How a Small Helical Binder Meets Ribosomal Protein S1

Look first at the surface the binder covers. The target is small subunit ribosomal protein S1, a bacterial protein that helps messenger RNA onto the ribosome. The face in play mixes greasy, aromatic patches with a good many arginines and lysines, most of them on strands and the loops between them.

Target: MDKRVDPEARRARLGALESGQVQRGTVTAVGTYGAFVDLGGIYGLISVVNLAWRHFASPAEIVEVGQELAVMVLDVDLDRERVSLSLKELQPQPLLEFARTKLDCIVQGRVSKVVPFGVFVRVDDGVEGLIPEAEFTNRGIISLPSLGSEIAVKVTDINIIRSRIRLVLP

Against it sits a minibinder of three helices. Structures and outcomes alike are computed here: each result is a forecast of how binding shifts, not a laboratory measurement.

Starting design: MNKERIEKIQKELFGYLNYFDRYWDEDGNSEYIIKKFAKKFGVSEEEMKEAIKNLDDLAWKELSKLL

Computed backbone of the complex, before any changes:
């Protein structure tokens, strides 16, 4: 159905939103890069990185069109008339449980991504840490571990606020 | 900046989306990450910065077609 809204009412709705507010809405579209949520005459975007803490292959595994849900407002861009939303910020963060028991431990993980500044390793469901590039170069390791390989790592630093885990080679 | 070129860079960045926000250094080392990705993709740091800044454009473009 046509979802046209009076432009003045739409701008007023946008201007009333603040980062951190919880809103209820209905999922109106799901794609490769995220999902749209209707917040009552305006649409917000849940980008793929804001859908869930756990690993998933596509946004359709997490949300579906017609679903009613609560989301947190991340950012409002009044100039572009865009709202960024998070579903995952309203869910328990898996890092909290991991952090209680795993600091300074050696754990088994699986390489989840190789990036230009290091290697990400999944050490629990929804918990990834970074082995900095320097860990490999300082040891003279030329061949980085491949995506999907298992690797033992030591947990040396955890920052819950930034969702950041530093890993080193044992 | 060339819009088509920025969009191409953004599509290449899709598999790295989870890693930008969490690993910004407190010392403002976003330029380190930009530099590393720019080198990896063979593009200028300005192009990479623009692509990252507007990365949600891919999602807005795609999802608007589904409405």
């Amino acid at each position: 159905m046509d979802k046209r809204v009076d432009p003045e009412a739409r701008r007023a709705r946008l201007g009333a939103l603040e980062s951190g507010q919880v809103q209820r809405g209905t999922v109106t579209a799901v794609g490769t890069y995220g999902a749209f949520v209707d917040l009552g005459g305006i649409y917000g975007l849940i980008s793929v990185v804001n859908l869930a803490w756990r690993h998933f292959a596509s946004p359709a595994e997490i949300v579906e069109v017609g679903q009613e849900l609560a989301v947190m407002v991340l950012d409002v861009d009044l100039d572009r008339e865009r709202v960024s939303l998070s579903l995952k910020e309203l869910q328990p963060q898996p890092l909290l449980e991991f952090a209680r028991t795993k600091l300074d431990c050696i754990v088994q993980g699986r390489v989840s991504k190789v990036v230009p500044f290091g290697v990400f390793v999944r050490v629990d469901d929804g918990v990834e840490g970074l082995i900095p590039e320097a860990e490999f170069t300082n040891r003279g390791i030329i061949s980085l571990p491949s995506l999907g390989s298992e690797i033992a790592v030591k947990v040396t630093d955890i920052n819950i606020i930034r969702s950041r885990i530093r890993l080193v080679l044992p | 900046m060339n819009k088509e070129r920025i969009e191409k860079i953004q599509k290449e960045l899709f598999g790295y989306l989870n890693y930008f926000d969490r690993y910004w250094d407190e010392d403002g080392n976003s330029e380190y990450i930009i530099k590393k990705f720019a080198k990896k993709f063979g593009v200028s740091e300005e192009e990479m910065k623009e692509a990252i800044k507007n990365l949600d454009d891919l999602a807005w473009k795609e999802l608007s077609k589904l409405l």

Helix 1 runs past target residues V48, V49, K113, V115, F120 and R164. Helix 2 leans on P116 and F117, and helix 3 covers Y33, F36 and L45, with D57 facing R80 and R82. In each round, make your guess before reading on.

1. Y16, on helix 1 of the binder, lies against K113 and V115 of the target. The substitution is Y16H, a smaller and more polar ring. Would swapping the working design for this variant improve the predicted binding?
Result: No, a predicted setback, so Y16 stays. H16 still touches K113 but loses V115. The likely reason is that the smaller ring covers less of this spot.

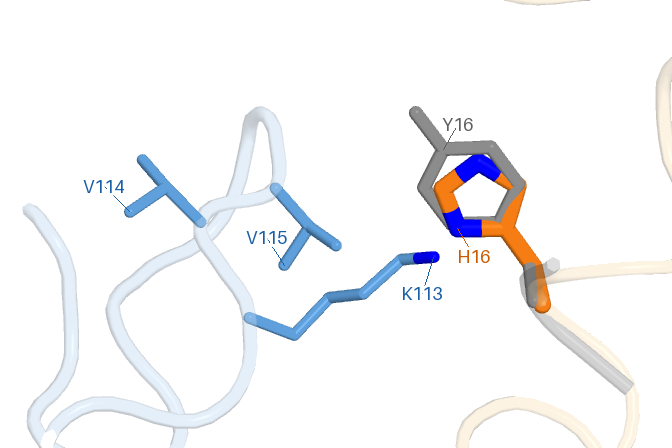
Y16H, with the old side chain in gray, the new one in orange and target residues K113, V114 and V115 in blue. Here and below, any dashes link polar atoms that lie close in one sampled model; the text counts only contacts that most of the models share.

2. Now two positions shrink together, Y19N/L67A. On helix 1, Y19 rests on K113 and F120; near the binder's end, L67 touches T28, F36 and Y43. Is the pair a favourable change for binding the target?
Result: Unfavourable, by prediction, and the working design is unchanged. N19 and A67 keep only faint contacts, and Y16 lets go of K113. Both new side chains are probably too small to fill the space, though the pair cannot say which loss matters more.

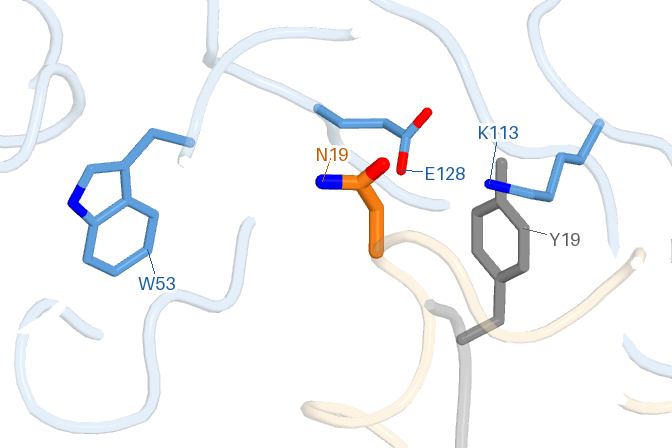
Y19N, with the old binder laid onto the new pose, near target residues W53, K113 and E128.

3. Next comes F14H/E62Y. F14 on helix 1 meets T32, Y33 and V48. E62 on helix 3 lies along G31, T32 and Y33, and its side chain hydrogen-bonds to T32 and to the backbone of T32 and Y33. Is binding preserved in this variant?
Result: No, it is predicted to be greatly reduced, and neither substitution is kept. H14 loses V48, while Y62 touches only Y33 and makes none of E62's hydrogen bonds. Those lost bonds may be part of the cost, but the two changes are not separated.

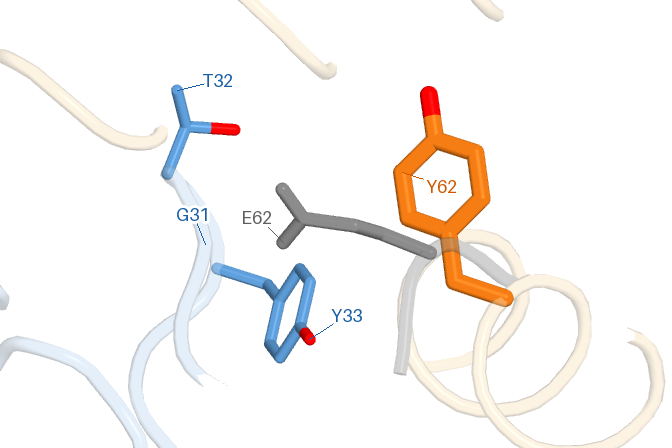
E62Y on helix 3, beside target residues G31, T32 and Y33.

4. Consider N18Q/Y23W, both on helix 1. N18 touches only V49. Y23 lies among F117, F120, L130 and R164, with a side-chain hydrogen bond to the backbone of I165. Would the working design improve with this pair?
Result: Yes, a predicted improvement, and both substitutions carry forward. Q18 reaches V48, H55 and F56, with hydrogen bonds to H55 and F56. W23 gives up F117 and the old hydrogen bond but covers F120, L130, R164, I165 and R166. Greater reach and a larger aromatic surface plausibly help, with the credit shared.

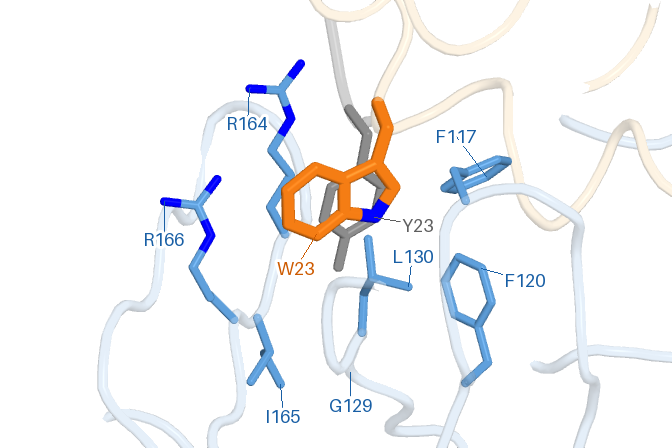
Y23W, among target residues F117, F120, G129, L130, R164, I165 and R166.

5. W23 now lies across F120, L130 and the R164 to R166 stretch. With so many arginines nearby, an acid looks tempting: W23D. Could you say whether this is a favourable change?
Result: Unfavourable, the prediction says, and W23 stays. D23 does form a salt bridge with R162, and its backbone hydrogen-bonds to R164, but D25 loses its own salt bridge with R164. The new charge pairing apparently does not repay the lost aromatic contact.

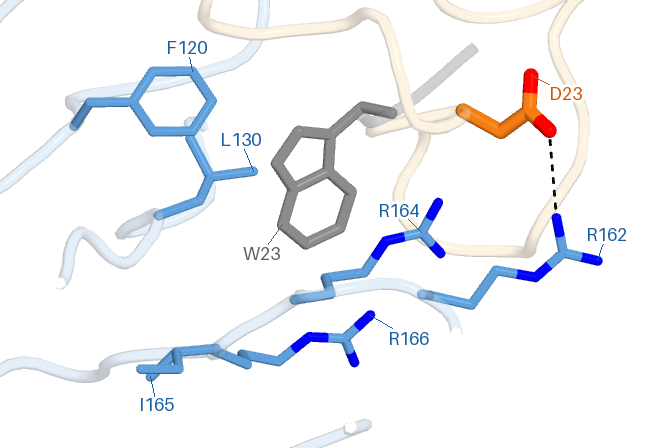
W23D, near target residues F120, L130, R162, R164, I165 and R166.

6. Q18 touches V48, H55 and F56 and hydrogen-bonds to the last two. The substitution Q18F offers a greasy ring with no side-chain hydrogen bonds. Is binding preserved?
Result: Yes, essentially preserved by prediction, though without a gain, so Q18 stays. F18 lies on V48, V49, H55 and F56, but both of Q18's hydrogen bonds are gone. Added hydrophobic contact may simply offset the lost polar ones.

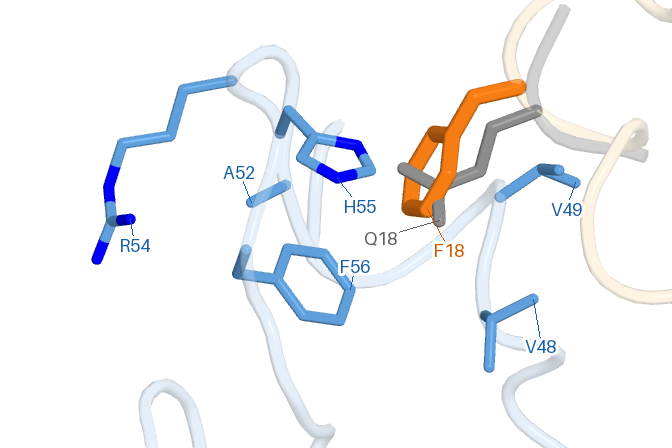
Q18F, surrounded by target residues V48, V49, A52, R54, H55 and F56.

7. On helix 2, F37 sits against P116 and F117. F37Y adds a single hydroxyl to the same ring. Would that improve the working design?
Result: No, a predicted setback, and F37 remains. Y37 still touches P116 and F117, so its own contacts do not explain the drop. Elsewhere, L17 loses V48 and V49. A polar hydroxyl may suit this greasy spot poorly, but that is only a guess.

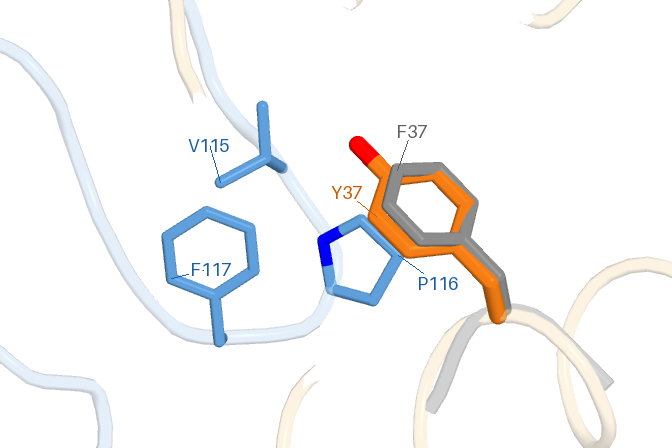
F37Y, against target residues V115, P116 and F117.

8. Two acids arrive together in Y19D/N29E. Y19 on helix 1 touches H55, K113 and F120; N29, at the start of helix 2, only grazes R164. Is this a favourable change for binding the target?
Result: Unfavourable, as predicted, and the working design stands. D19 forms a salt bridge with K113 but sits close to E128, which is also negative. E29 gains a salt bridge with R166. Repulsion from E128 may outweigh some of the new attraction, though the pair leaves the blame unassigned.

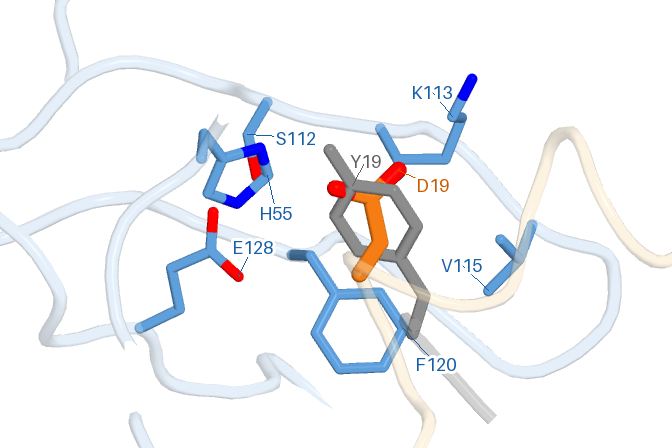
Y19D, among target residues H55, S112, K113, V115, F120 and E128.

9. In F14W/Y16A, one helix 1 side chain grows and another shrinks. In the working design F14 touches Y33, and Y16 covers K113 and V115. Does binding survive the exchange?
Result: Not fully; it is predicted to be reduced, and neither substitution is kept. W14 gains S47 and V48 alongside Y33, while A16 scarcely reaches K113 or V115. The tiny alanine probably leaves a gap that the larger ring does not make good, but the effects remain entangled.

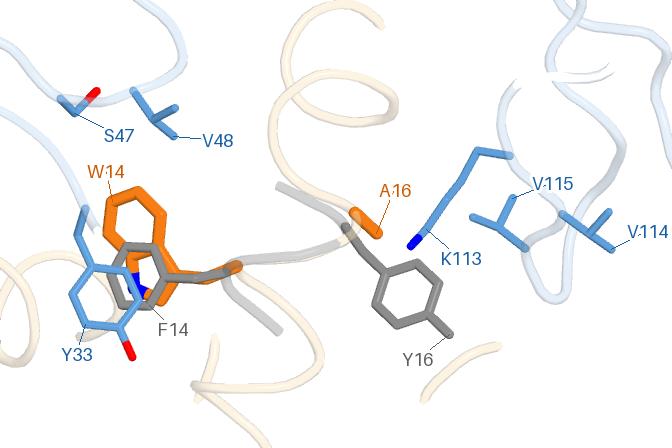
F14W and Y16A, with target residues Y33, S47, V48, K113, V114 and V115.

10. Perhaps position 16 needs only grease? Y16L/I33T tries a leucine there, in place of the tyrosine on K113 and V115, and trims I33, which touches F117 from helix 2. Would this variant improve predicted binding?
Result: No, a setback by prediction, and Y16 and I33 stay. L16 keeps K113 but loses V115, while T33 still meets F117. R22 also loses its hydrogen bond to the backbone of W53. Leucine may lack the breadth of the aromatic ring, although I33T could contribute.

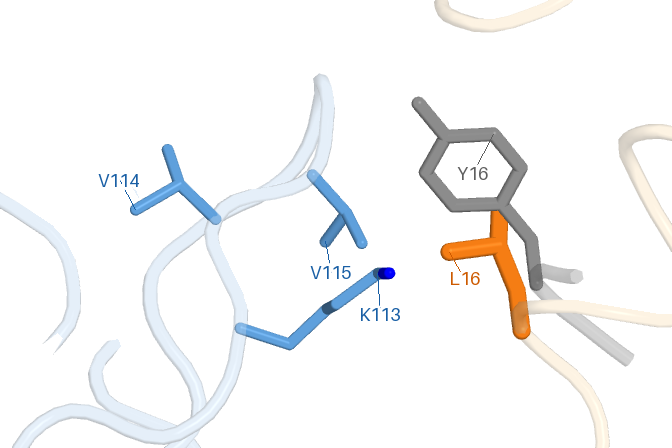
Y16L, near target residues K113, V114 and V115.

11. F20Y/L58I makes two gentle exchanges. F20 on helix 1 touches F117, and L58 on helix 3 touches Y33. Is the combination favourable?
Result: Neutral, neither favourable nor harmful by prediction, so it is not carried forward. Y20 still meets F117, and I58 still meets Y33. Each new residue is close in size to the old one, which may be why so little changes.

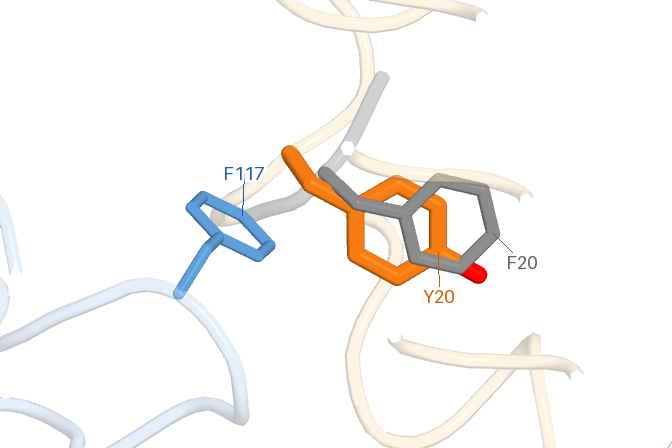
F20Y, facing target residue F117.

12. L63 on helix 3 nestles among A29, V30, G34, A35 and F36. The substitution L63F brings a ring into this corner. Is binding preserved?
Result: Preserved and, by prediction, improved; F63 joins the working design. It touches A29, F36 and Y43, giving up V30, G34 and A35, while L67 loses T28 and F36. Aromatic contact with F36 and Y43 is a plausible source of the gain, and here the substitution stands alone.

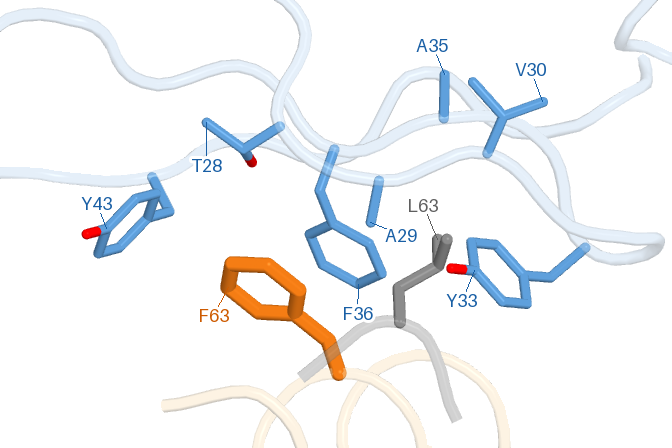
L63F, among target residues T28, A29, V30, Y33, A35, F36 and Y43.

13. D21 on helix 1 lies against V49. Surely a greasy side chain suits a valine better? D21M tests that idea. Would it improve the working design?
Result: No, a predicted setback, and D21 stays. M21 touches the same V49, so the local contacts do not explain the loss. The one recorded change elsewhere is that R22's side chain loses its hydrogen bond to the backbone of S163, which may account for part of it.

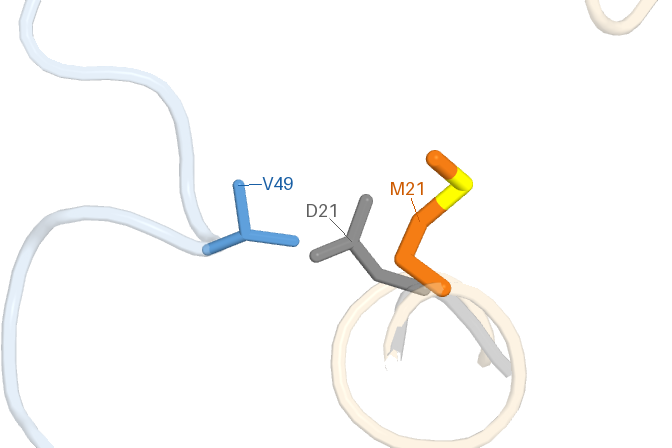
D21M, against target residue V49.

14. Back to Y16, still resting on K113 and V115. Y16R offers a long, positively charged side chain. Is that favourable for binding?
Result: Unfavourable, and by a wide margin in the prediction, so Y16 stays again. R16 holds no steady contact with the target, and W23 loses I165 and R166. Repulsion between R16 and the positive K113 is a likely contributor.

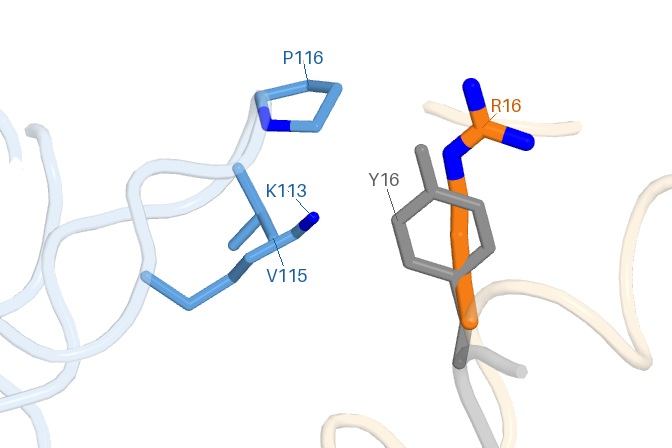
Y16R, near target residues K113, V115 and P116.

15. N29M/L58F changes two residues that do little at the interface. N29 only grazes R164, and L58 now has no steady contact with the target. Is binding preserved?
Result: Preserved and improved, the prediction says, and both substitutions carry forward. Yet M29 merely brushes L130, and F58 has no steady target contact. E26 gains a salt bridge with R166, but the contacts leave most of the improvement unexplained, and the pair is not separated.

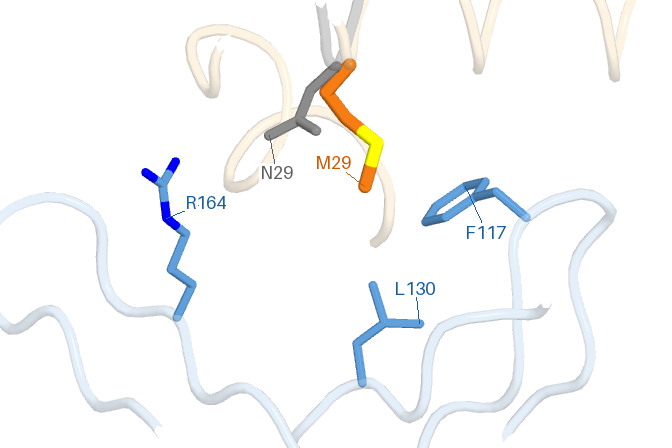
N29M, near target residues F117, L130 and R164.

16. L17 on helix 1 touches V48 and V49. L17Y replaces it with a larger, partly polar ring. Would the working design improve?
Result: No, a lateral change by prediction, so L17 stays. Y17 touches the same two valines. Nearby, Y16 gains P116 while Y19 loses V115, so small gains and losses may cancel.

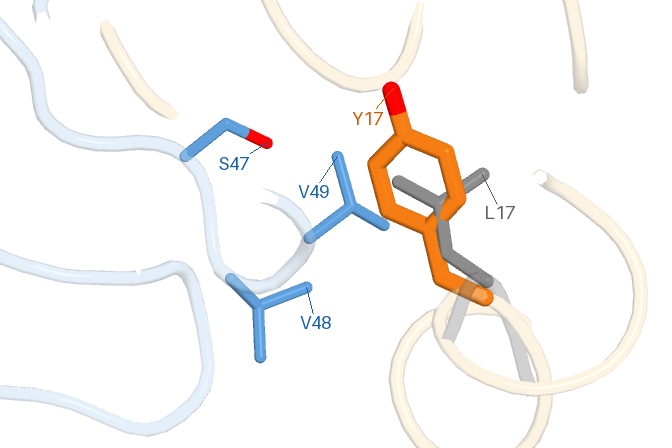
L17Y, beside target residues S47, V48 and V49.

17. Finally, R22P/E26D. R22's side chain hydrogen-bonds to S163 and to the backbone of W53 and S163, its backbone bonds to R164, and it sits near the like-charged K88. E26, in the loop after helix 1, forms a salt bridge with R166. Is the pair favourable?
Result: Neutral by prediction, and not carried forward. P22 keeps only the backbone bond to R164, while D26 forms salt bridges with both R164 and R166. The added charge pairing may offset R22's lost hydrogen bonds, but neither effect is isolated.

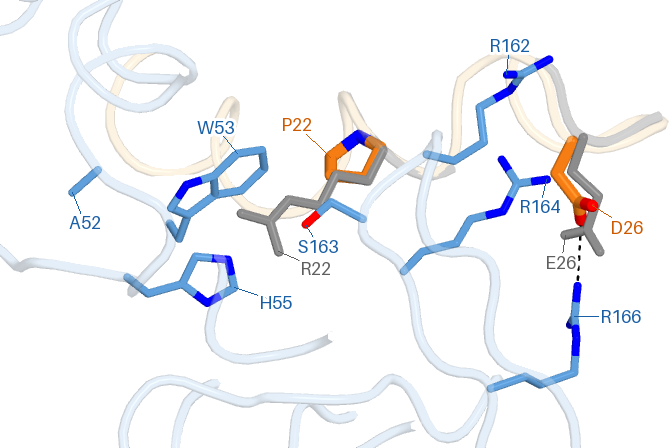
R22P and E26D, with target residues A52, W53, H55, R162, S163, R164 and R166.

The best design overall is therefore the one left standing after N29M/L58F. It carries N18Q/Y23W/N29M/L58F/L63F relative to the start and is predicted to bind far better than the starting design.

Final design: MNKERIEKIQKELFGYLQYFDRWWDEDGMSEYIIKKFAKKFGVSEEEMKEAIKNLDDFAWKEFSKLL

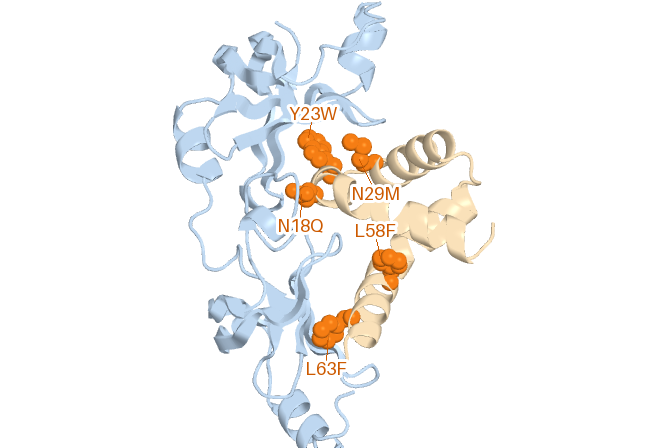
The whole final complex, target pale blue and binder pale orange, with the side chains that differ from the start shown as orange spheres.

What, then, does this target want from a binder? The predictions favor a broad aromatic residue at binder position 16, over K113 and V115. Histidine and arginine do worse there alone, and alanine and leucine do worse in pairs. Position 19 also seems to want its tyrosine, though asparagine and aspartate were tried only alongside other changes.

At position 23, tryptophan suits the patch from F120 to R166, and aspartate is a poor replacement. Position 63 favors phenylalanine over leucine beside F36 and Y43. Position 37 favors phenylalanine over tyrosine against P116 and F117.

Some places are more forgiving. Position 18 accepts glutamine or phenylalanine near H55 and F56, and position 17 accepts leucine or tyrosine on V48 and V49. Acids at 25, 26 and 57 face target arginines, a sensible match of charge, though 25 and 57 were never varied.

What should be avoided? Positive charge beside K113, small side chains where a ring lies flat on the surface, and the assumption that grease always helps: D21 outdoes methionine even against a valine. Treat E62 with care too, since its replacement came with F14H in a variant predicted to be much weaker.